The target is a bacterial PepSY domain-containing protein: MKQLALTILLATISISAHAKKECTSEPKDKWMTEEAFKKKVEAEGYKISKFKQPGTCYEIYGTNKEGKKVEIYFNPVDGSIVKAK

The starting binder is a nanobody: EVQLVESGGGVVQPGGSLRLSCAASGFTDSSNEEYWYRQAAGIERELIASITFGGIAYYVDSVKGRFTISRDNSENTMYLQMNSLRAEDTGLYYCAKVQYGEDDDGDVYAVGKYWGQGTLVTVSS

Predicted starting complex, target first:
């Protein structure tokens, strides 16, 4: 019976409505540690209010060096910005 | 079109020095952060250093104190001064830079990450 295979396919389709945030295709063993990442962005002038790991991203809420509120998704491999709101 | 061109690789003895250059062209915003990576034979590329437009540098522990990243913003060129070179520093060295765009809401997003072709550094006695 192919009903089980159809059920698996439908489960994958239902997940597509909440696609994970993607910042890198590199595996986690290539990512900066959370500690190293936070040190890097704080040295660049960010103040971190909240840190999250959505999908393959590091995300911060906080302020930039000018004191403006930011929400930024970073590539965790090198701390490059992927998206900044 | 965007381009990154590395130069300055070569063969040196342990304890020697090399200075790498990365010339960038075609980017819409020259003020974005730039990165040095390296790739030893048989392993994936690894981040080694980065520098902001304003000169804020980051180094991984294995090169800290031996390598110095810098940039000449008037020439749109980044440098890597490598001192006290060791055999384990042997590899292909790449620069990288991200191109950004802006959507209708004014949010900034990465369009793509661009790489040079690499310059080979061999540290051998």
């Amino acid at each position: 019976m192919k009903q089980l295979a159809l059920t698996i396919l439908l489960a994958t389709i239902s997940i597509s409505a909440h696609a994970k945030k993607e910042c890198t295709s590199e595996p986690k063993d290539k990512w900066m540690t959370e500690e190293a990442f936070k040190k890097k962005v704080e040295a660049e002038g960010y103040k971190i209010s909240k840190f999250k790991q959505p999908g393959t991203c590091y995300e911060i809420y906080g302020t930039n060096k000018e004191g403006k509120k930011v929400e930024i998704y970073f590539n965790p491999v090198d701390g490059s910005i992927v998206k900044a709101k | 079109e965007v381009q990154l061109v590395e130069s300055g690789g070569g063969v040196v003895q342990p304890g020697g020095s090399l200075r790498l250059s990365c010339a960038a062209s075609g980017f819409t915003d020259s003020s974005n952060e730039e990165y040095w990576y390296r790739q030893a034979a048989g392993i994936e590329r690894e981040l080694i250093a980065s520098i902001t437009f304003g000169g804020i540098a980051y180094y991984v522990d294995s090169v800290k104190g031996r390598f110095t990243i810098s940039r000449d913003n008037s020439e749109n060129t980044m440098y890597l001064q490598m001192n006290s070179l060791r055999a384990e520093d042997t590899g292909l060295y790449y620069c990288a830079k991200v191109q950004y765009g802006e959507d209708d809401d004014g949010d900034v997003y990465a369009v793509g990450k661009y790489w040079g072709q690499g310059t080979l550094v061999t540290v051998s006695s």

The site combines a helical patch (target K39, K40, A43 and E44), a loop from D78 to I81, and a strand from V82 to K85. The nanobody's binding loops share this surface: CDR2 meets the helix, CDR3 follows the strand, and CDR1 lies between helix and loop. Numbering is sequential along each chain and follows no antibody scheme.

All structures and binding effects here are computed predictions, not measurements. Each design mutates the best nanobody so far, called the template.

## Design 1: I56K

In CDR2, I56 rests against target A43 and E44. What does I56K do beside that glutamate?

Computed binding goes down sharply, and no reliable complex is predicted. Lysine could in principle pair with the acid, but isoleucine's compact nonpolar surface probably matters more.

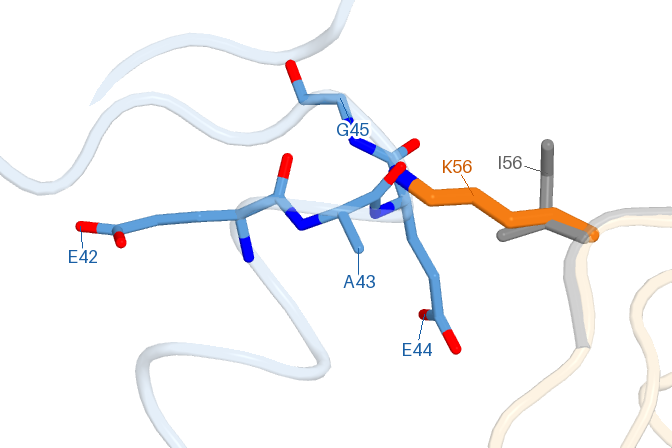
I56K overlaid on the template's pose near target A43 and E44, with the old side chain gray, the new one orange and the target blue. Throughout, dashed lines are the polar contacts of just the one model drawn; the description keeps to bonds found in a majority of the models.

## Design 2: E33R+Y35S+I56V+Y58H

E33 forms a salt bridge with target K40, Y35 lies against target D78 and S80, and I56 and Y58 touch the helical patch. How does E33R+Y35S+I56V+Y58H fare?

It scores far below the template, with no dependable placement. Arginine may repel target K40 while the smaller side chains give up packing, though these effects cannot be separated.

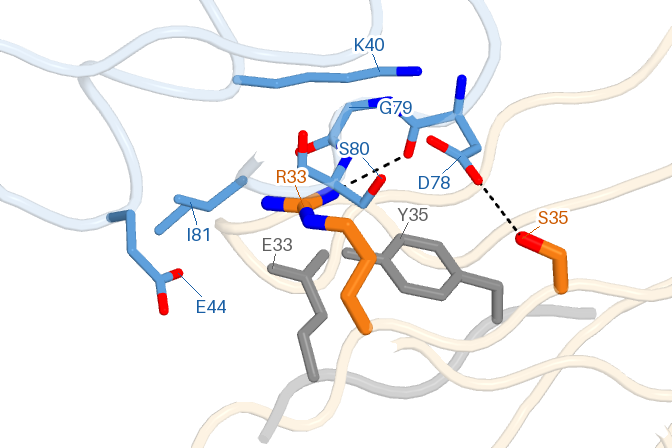
E33R and Y35S near target K40, E44, D78 and S80.

## Design 3: D107L

D107 in CDR3 sits against target K83 and K85. What happens when D107L removes its charge?

Computed binding goes up, and this design becomes the template. Leucine touches the same lysines. The aspartate made no salt bridge with them, so a neutral residue may suit their hydrocarbon stems better.

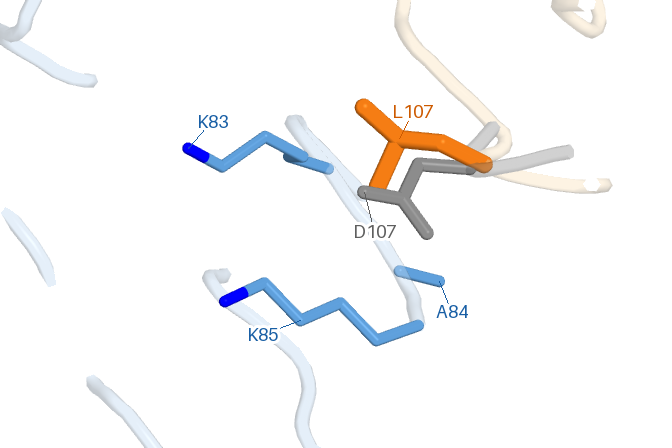
D107L beside target K83, A84 and K85.

## Design 4: Y35F+Y58Q+Y100D+A110V

Y35 touches the target loop, and Y58 meets target M32 and K40. Y100 and A110 hydrogen-bond to the backbone of target I81 and V82, respectively. What comes of Y35F+Y58Q+Y100D+A110V?

The design scores far below the template and has no clear binding mode. Y100D is one suspect, since aspartate is probably too short to keep tyrosine's bond and packing.

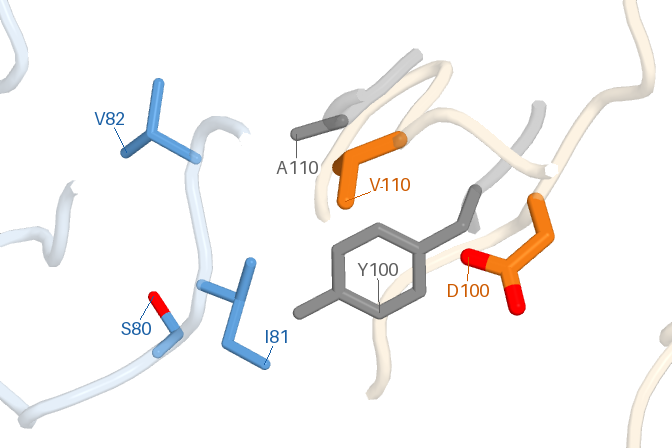
A110V and Y100D overlaid on the template's pose near target S80, I81 and V82.

## Design 5: Y109W

Y109 in CDR3 only grazes target V82 and K83. What does the larger ring of Y109W do?

Computed binding goes down. Tryptophan reaches target H18 and the nanobody shifts, suggesting that the new contact comes at a cost to the overall fit.

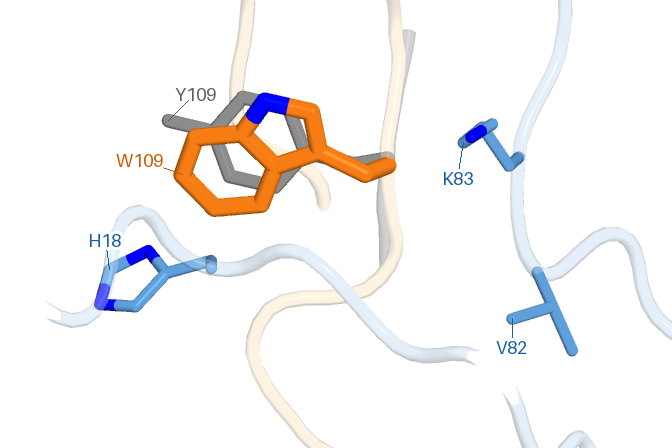
Y109W with target H18, V82 and K83.

## Design 6: Y35R+T52Y+L107I+Y109F

Y35 contacts target D78 and S80, T52 contacts target E44, and L107 and Y109 lie along the strand. Where does Y35R+T52Y+L107I+Y109F land?

It scores far below the template, without a trustworthy complex. A bulky tyrosine at 52 may crowd the helix, but no single mutation can be blamed.

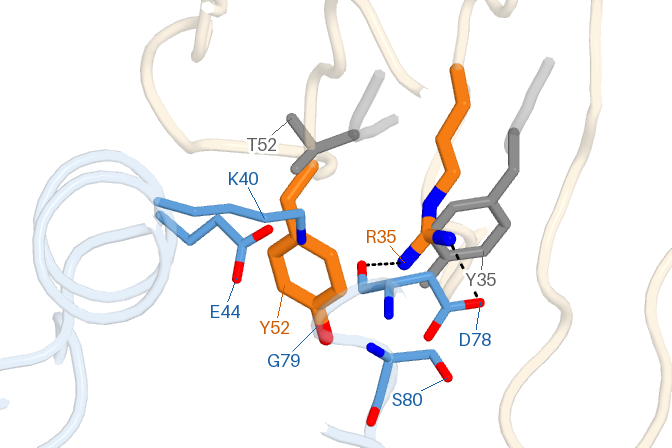
Y35R and T52Y near target K40, E44 and D78.

## Design 7: Y35R+Y58F+L107N+A110F

Y35 leans on target D78 and S80, Y58 on target M32 and K40, and L107 on the strand's lysines, while A110 pairs backbones with target V82. How does Y35R+Y58F+L107N+A110F compare?

It scores above the template and replaces it. R35 forms a salt bridge with target D78 and a hydrogen bond to its backbone, despite the like charge of target K40 nearby. F58 meets target K40 and A43, F110 keeps the backbone bond, and N107 just brushes the strand.

In the nanobody's framework, L47 now touches target K40 and D61 pairs with target K39, while Y37 loses hold of target D78. The new charge pairs plausibly help, but the gain belongs to the combination.

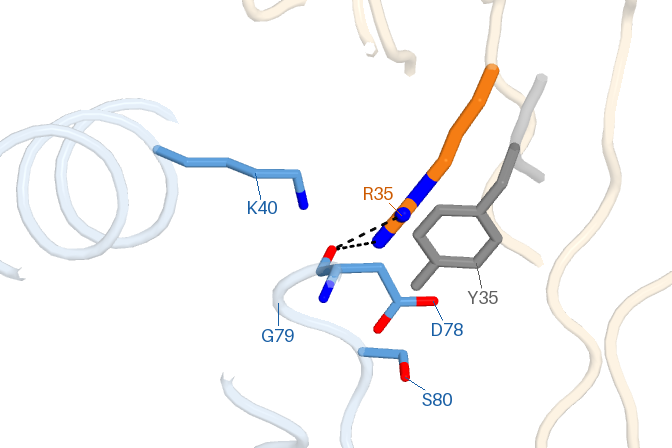
Y35R among target K40, D78, G79 and S80.

## Design 8: F110A

F110 bonds to target V82 through its backbone. Does reverting the side chain with F110A matter?

Computed binding goes down steeply, and the placement becomes uncertain. Alanine served in earlier templates, so the ring seems important in this particular combination, for reasons the contacts do not reveal.

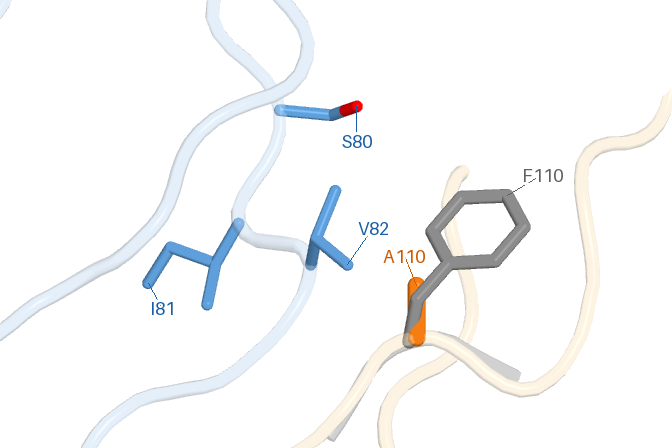
F110A near target S80, I81 and V82.

## Design 9: R35Y

R35 holds both the side chain and backbone of target D78. What follows when R35Y restores the tyrosine?

This design scores far below the template. Tyrosine merely rests against target D78, and the framework contacts from L47 to target K40 and D61 to target K39 disappear. Arginine therefore appears to anchor the template's wider arrangement.

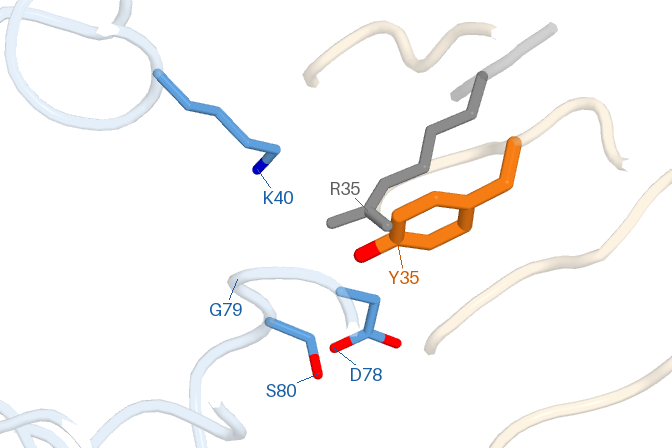
R35Y beside target K40 and D78.

## Design 10: I56H+Y100F+Y109I+K113H

I56 touches target E44, Y100 bonds to target I81, Y109 skims target V82, and K113 forms a salt bridge with target D78. What is the effect of I56H+Y100F+Y109I+K113H?

Computed binding goes far down, leaving no convincing complex. Phenylalanine lacks tyrosine's hydroxyl and histidine is mostly uncharged, so lost polar bonds at 100 and 113 are a likely cause.

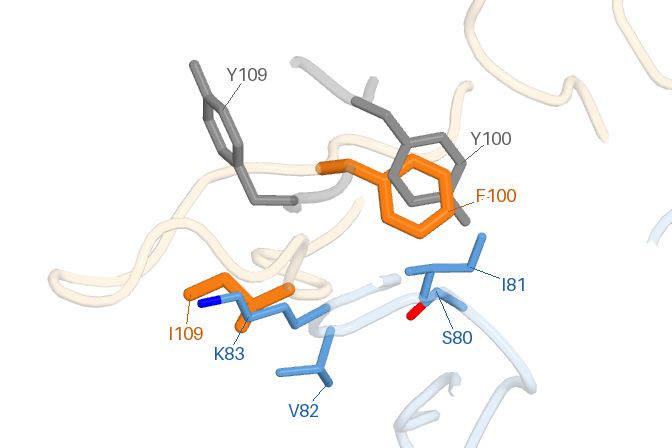
Y100F and Y109I overlaid on the template's pose near target I81, V82 and K83.

## Design 11: F110I

F110 sits at target V82, where the strand begins. How does the branched, still hydrophobic side chain of F110I behave?

It scores far below the template, with no settled position. Hydrophobicity alone seems insufficient, and the ring's flat shape may be what supports CDR3.

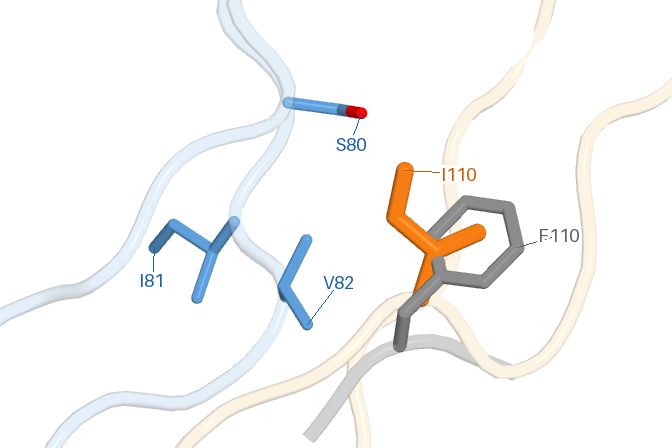
F110I overlaid on the template's pose near target S80, I81 and V82.

## Design 12: A57V+F58Q+N107M+F110V

A57 lightly touches target A43, F58 covers target K40 and A43, N107 brushes the strand, and F110 bonds to target V82. What does A57V+F58Q+N107M+F110V bring?

Computed binding goes down heavily, and no reliable pose emerges. Losing the ring at 110 could suffice, as designs 8 and 11 suggest, although the other mutations may contribute.

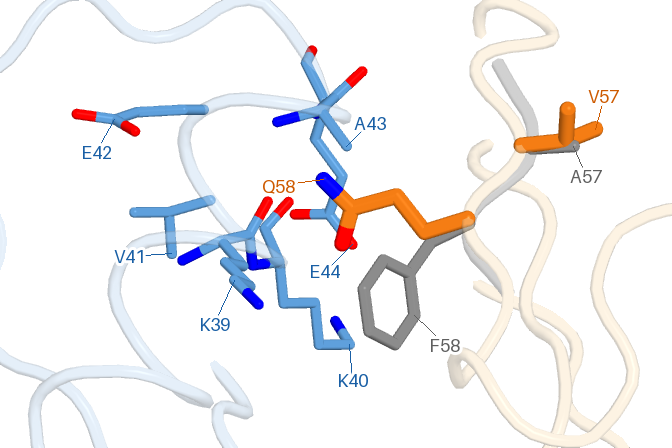
F58Q and A57V overlaid on the template's pose along target K39 to E44.

## Design 13: I56R+F58Y+Y100F+K113P

I56 and F58 lie on the helix, while Y100 and K113 hold target I81 and D78. How does I56R+F58Y+Y100F+K113P turn out?

The design scores far below the template and cannot be placed with confidence. It removes the groups that bond from 100 and 113, and proline may also distort CDR3.

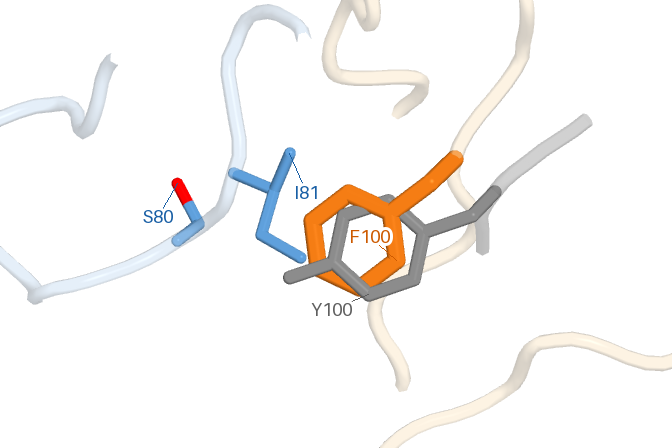
Y100F overlaid on the template's pose near target S80 and I81.

## Design 14: V108D

V108 shares a backbone hydrogen bond with target A84. What does V108D do on this lysine-bearing strand?

Computed binding goes down sharply, with no credible complex. Aspartate favors strand geometry much less than valine does, which could undo the backbone pairing.

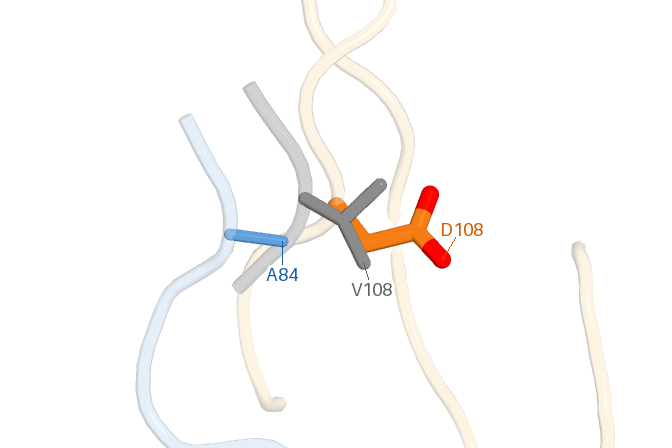
V108D overlaid on the template's pose beside target A84.

## Design 15: R35K

R35 pairs with target D78, close to target K40. What happens with R35K, which keeps the charge?

It scores far below the template, and its binding mode is unresolved. Charge alone appears inadequate: arginine's longer, forked side chain can probably bridge the acid and its backbone in a way lysine cannot.

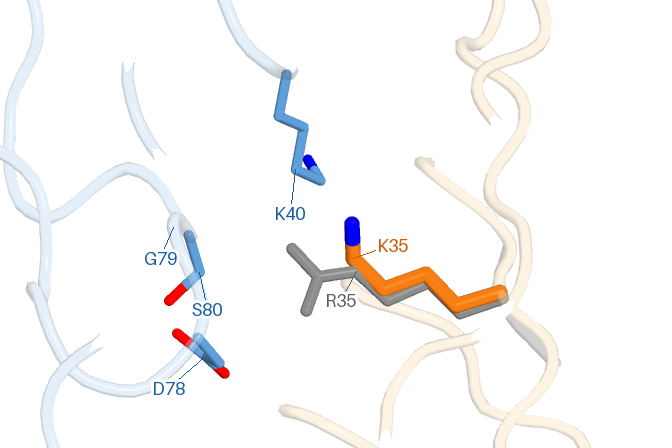
R35K overlaid on the template's pose near target K40 and D78.

## Design 16: Y109N

Y109 makes only glancing contact with target V82. How does the small, polar side chain of Y109N fare?

Computed binding goes up, and the mutation is kept. N109 hardly touches target V82 and K83, so direct contacts do not explain the gain. Together with Y109W, it suggests that less bulk lets CDR3 settle against the strand.

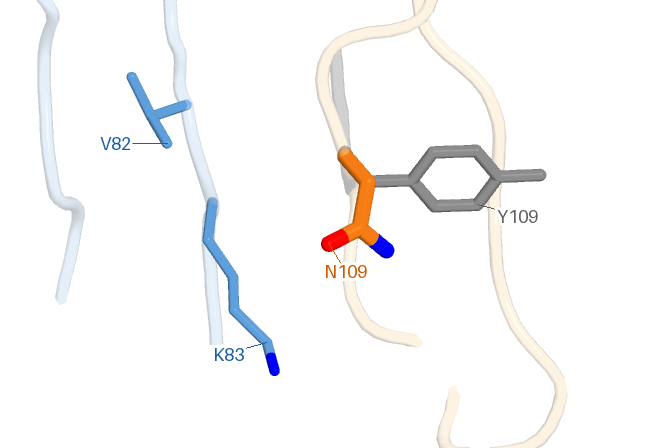
Y109N beside target V82 and K83.

## What the target favors

Design 16 is the best overall, scoring far above the start with a confidently predicted interface. It carries Y35R+Y58F+D107N+Y109N+A110F: EVQLVESGGGVVQPGGSLRLSCAASGFTDSSNEERWYRQAAGIERELIASITFGGIAFYVDSVKGRFTISRDNSENTMYLQMNSLRAEDTGLYYCAKVQYGEDDDGNVNFVGKYWGQGTLVTVSS

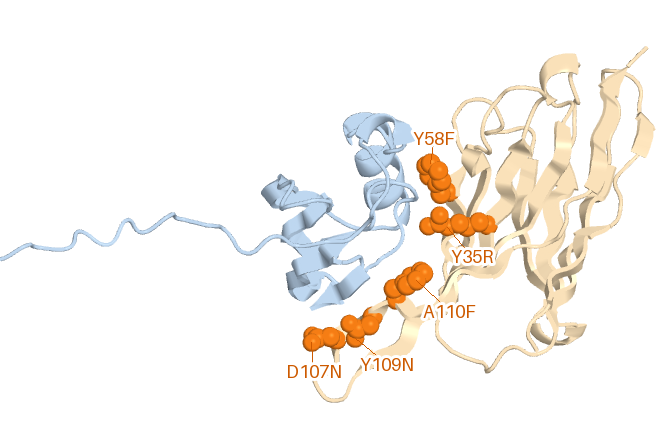
The final complex, with the target pale blue, the nanobody pale orange and the mutated side chains as orange spheres.

At the target loop, the predictions favor arginine at binder position 35, joining K113 in salt bridges to target D78, with Y100 bonding to the backbone of target I81. Along the strand, they favor binder V108 and F110 pairing backbones with target A84 and V82, a neutral residue at 107, and a small polar one at 109.

On the helix, the best model places nonpolar I56 and F58 among salt bridges from binder E33 to target K40 and binder D61 to target K39. Binder positions 33, 58, 100 and 113 change only in combinations and 61 never changes, so their preferences are less certain.

The predictions argue against lysine at binder position 56, aspartate at 108 and tryptophan at 109. Once R35 and F110 are in place, even replacements that keep the charge or the hydrophobic character sharply lower computed binding.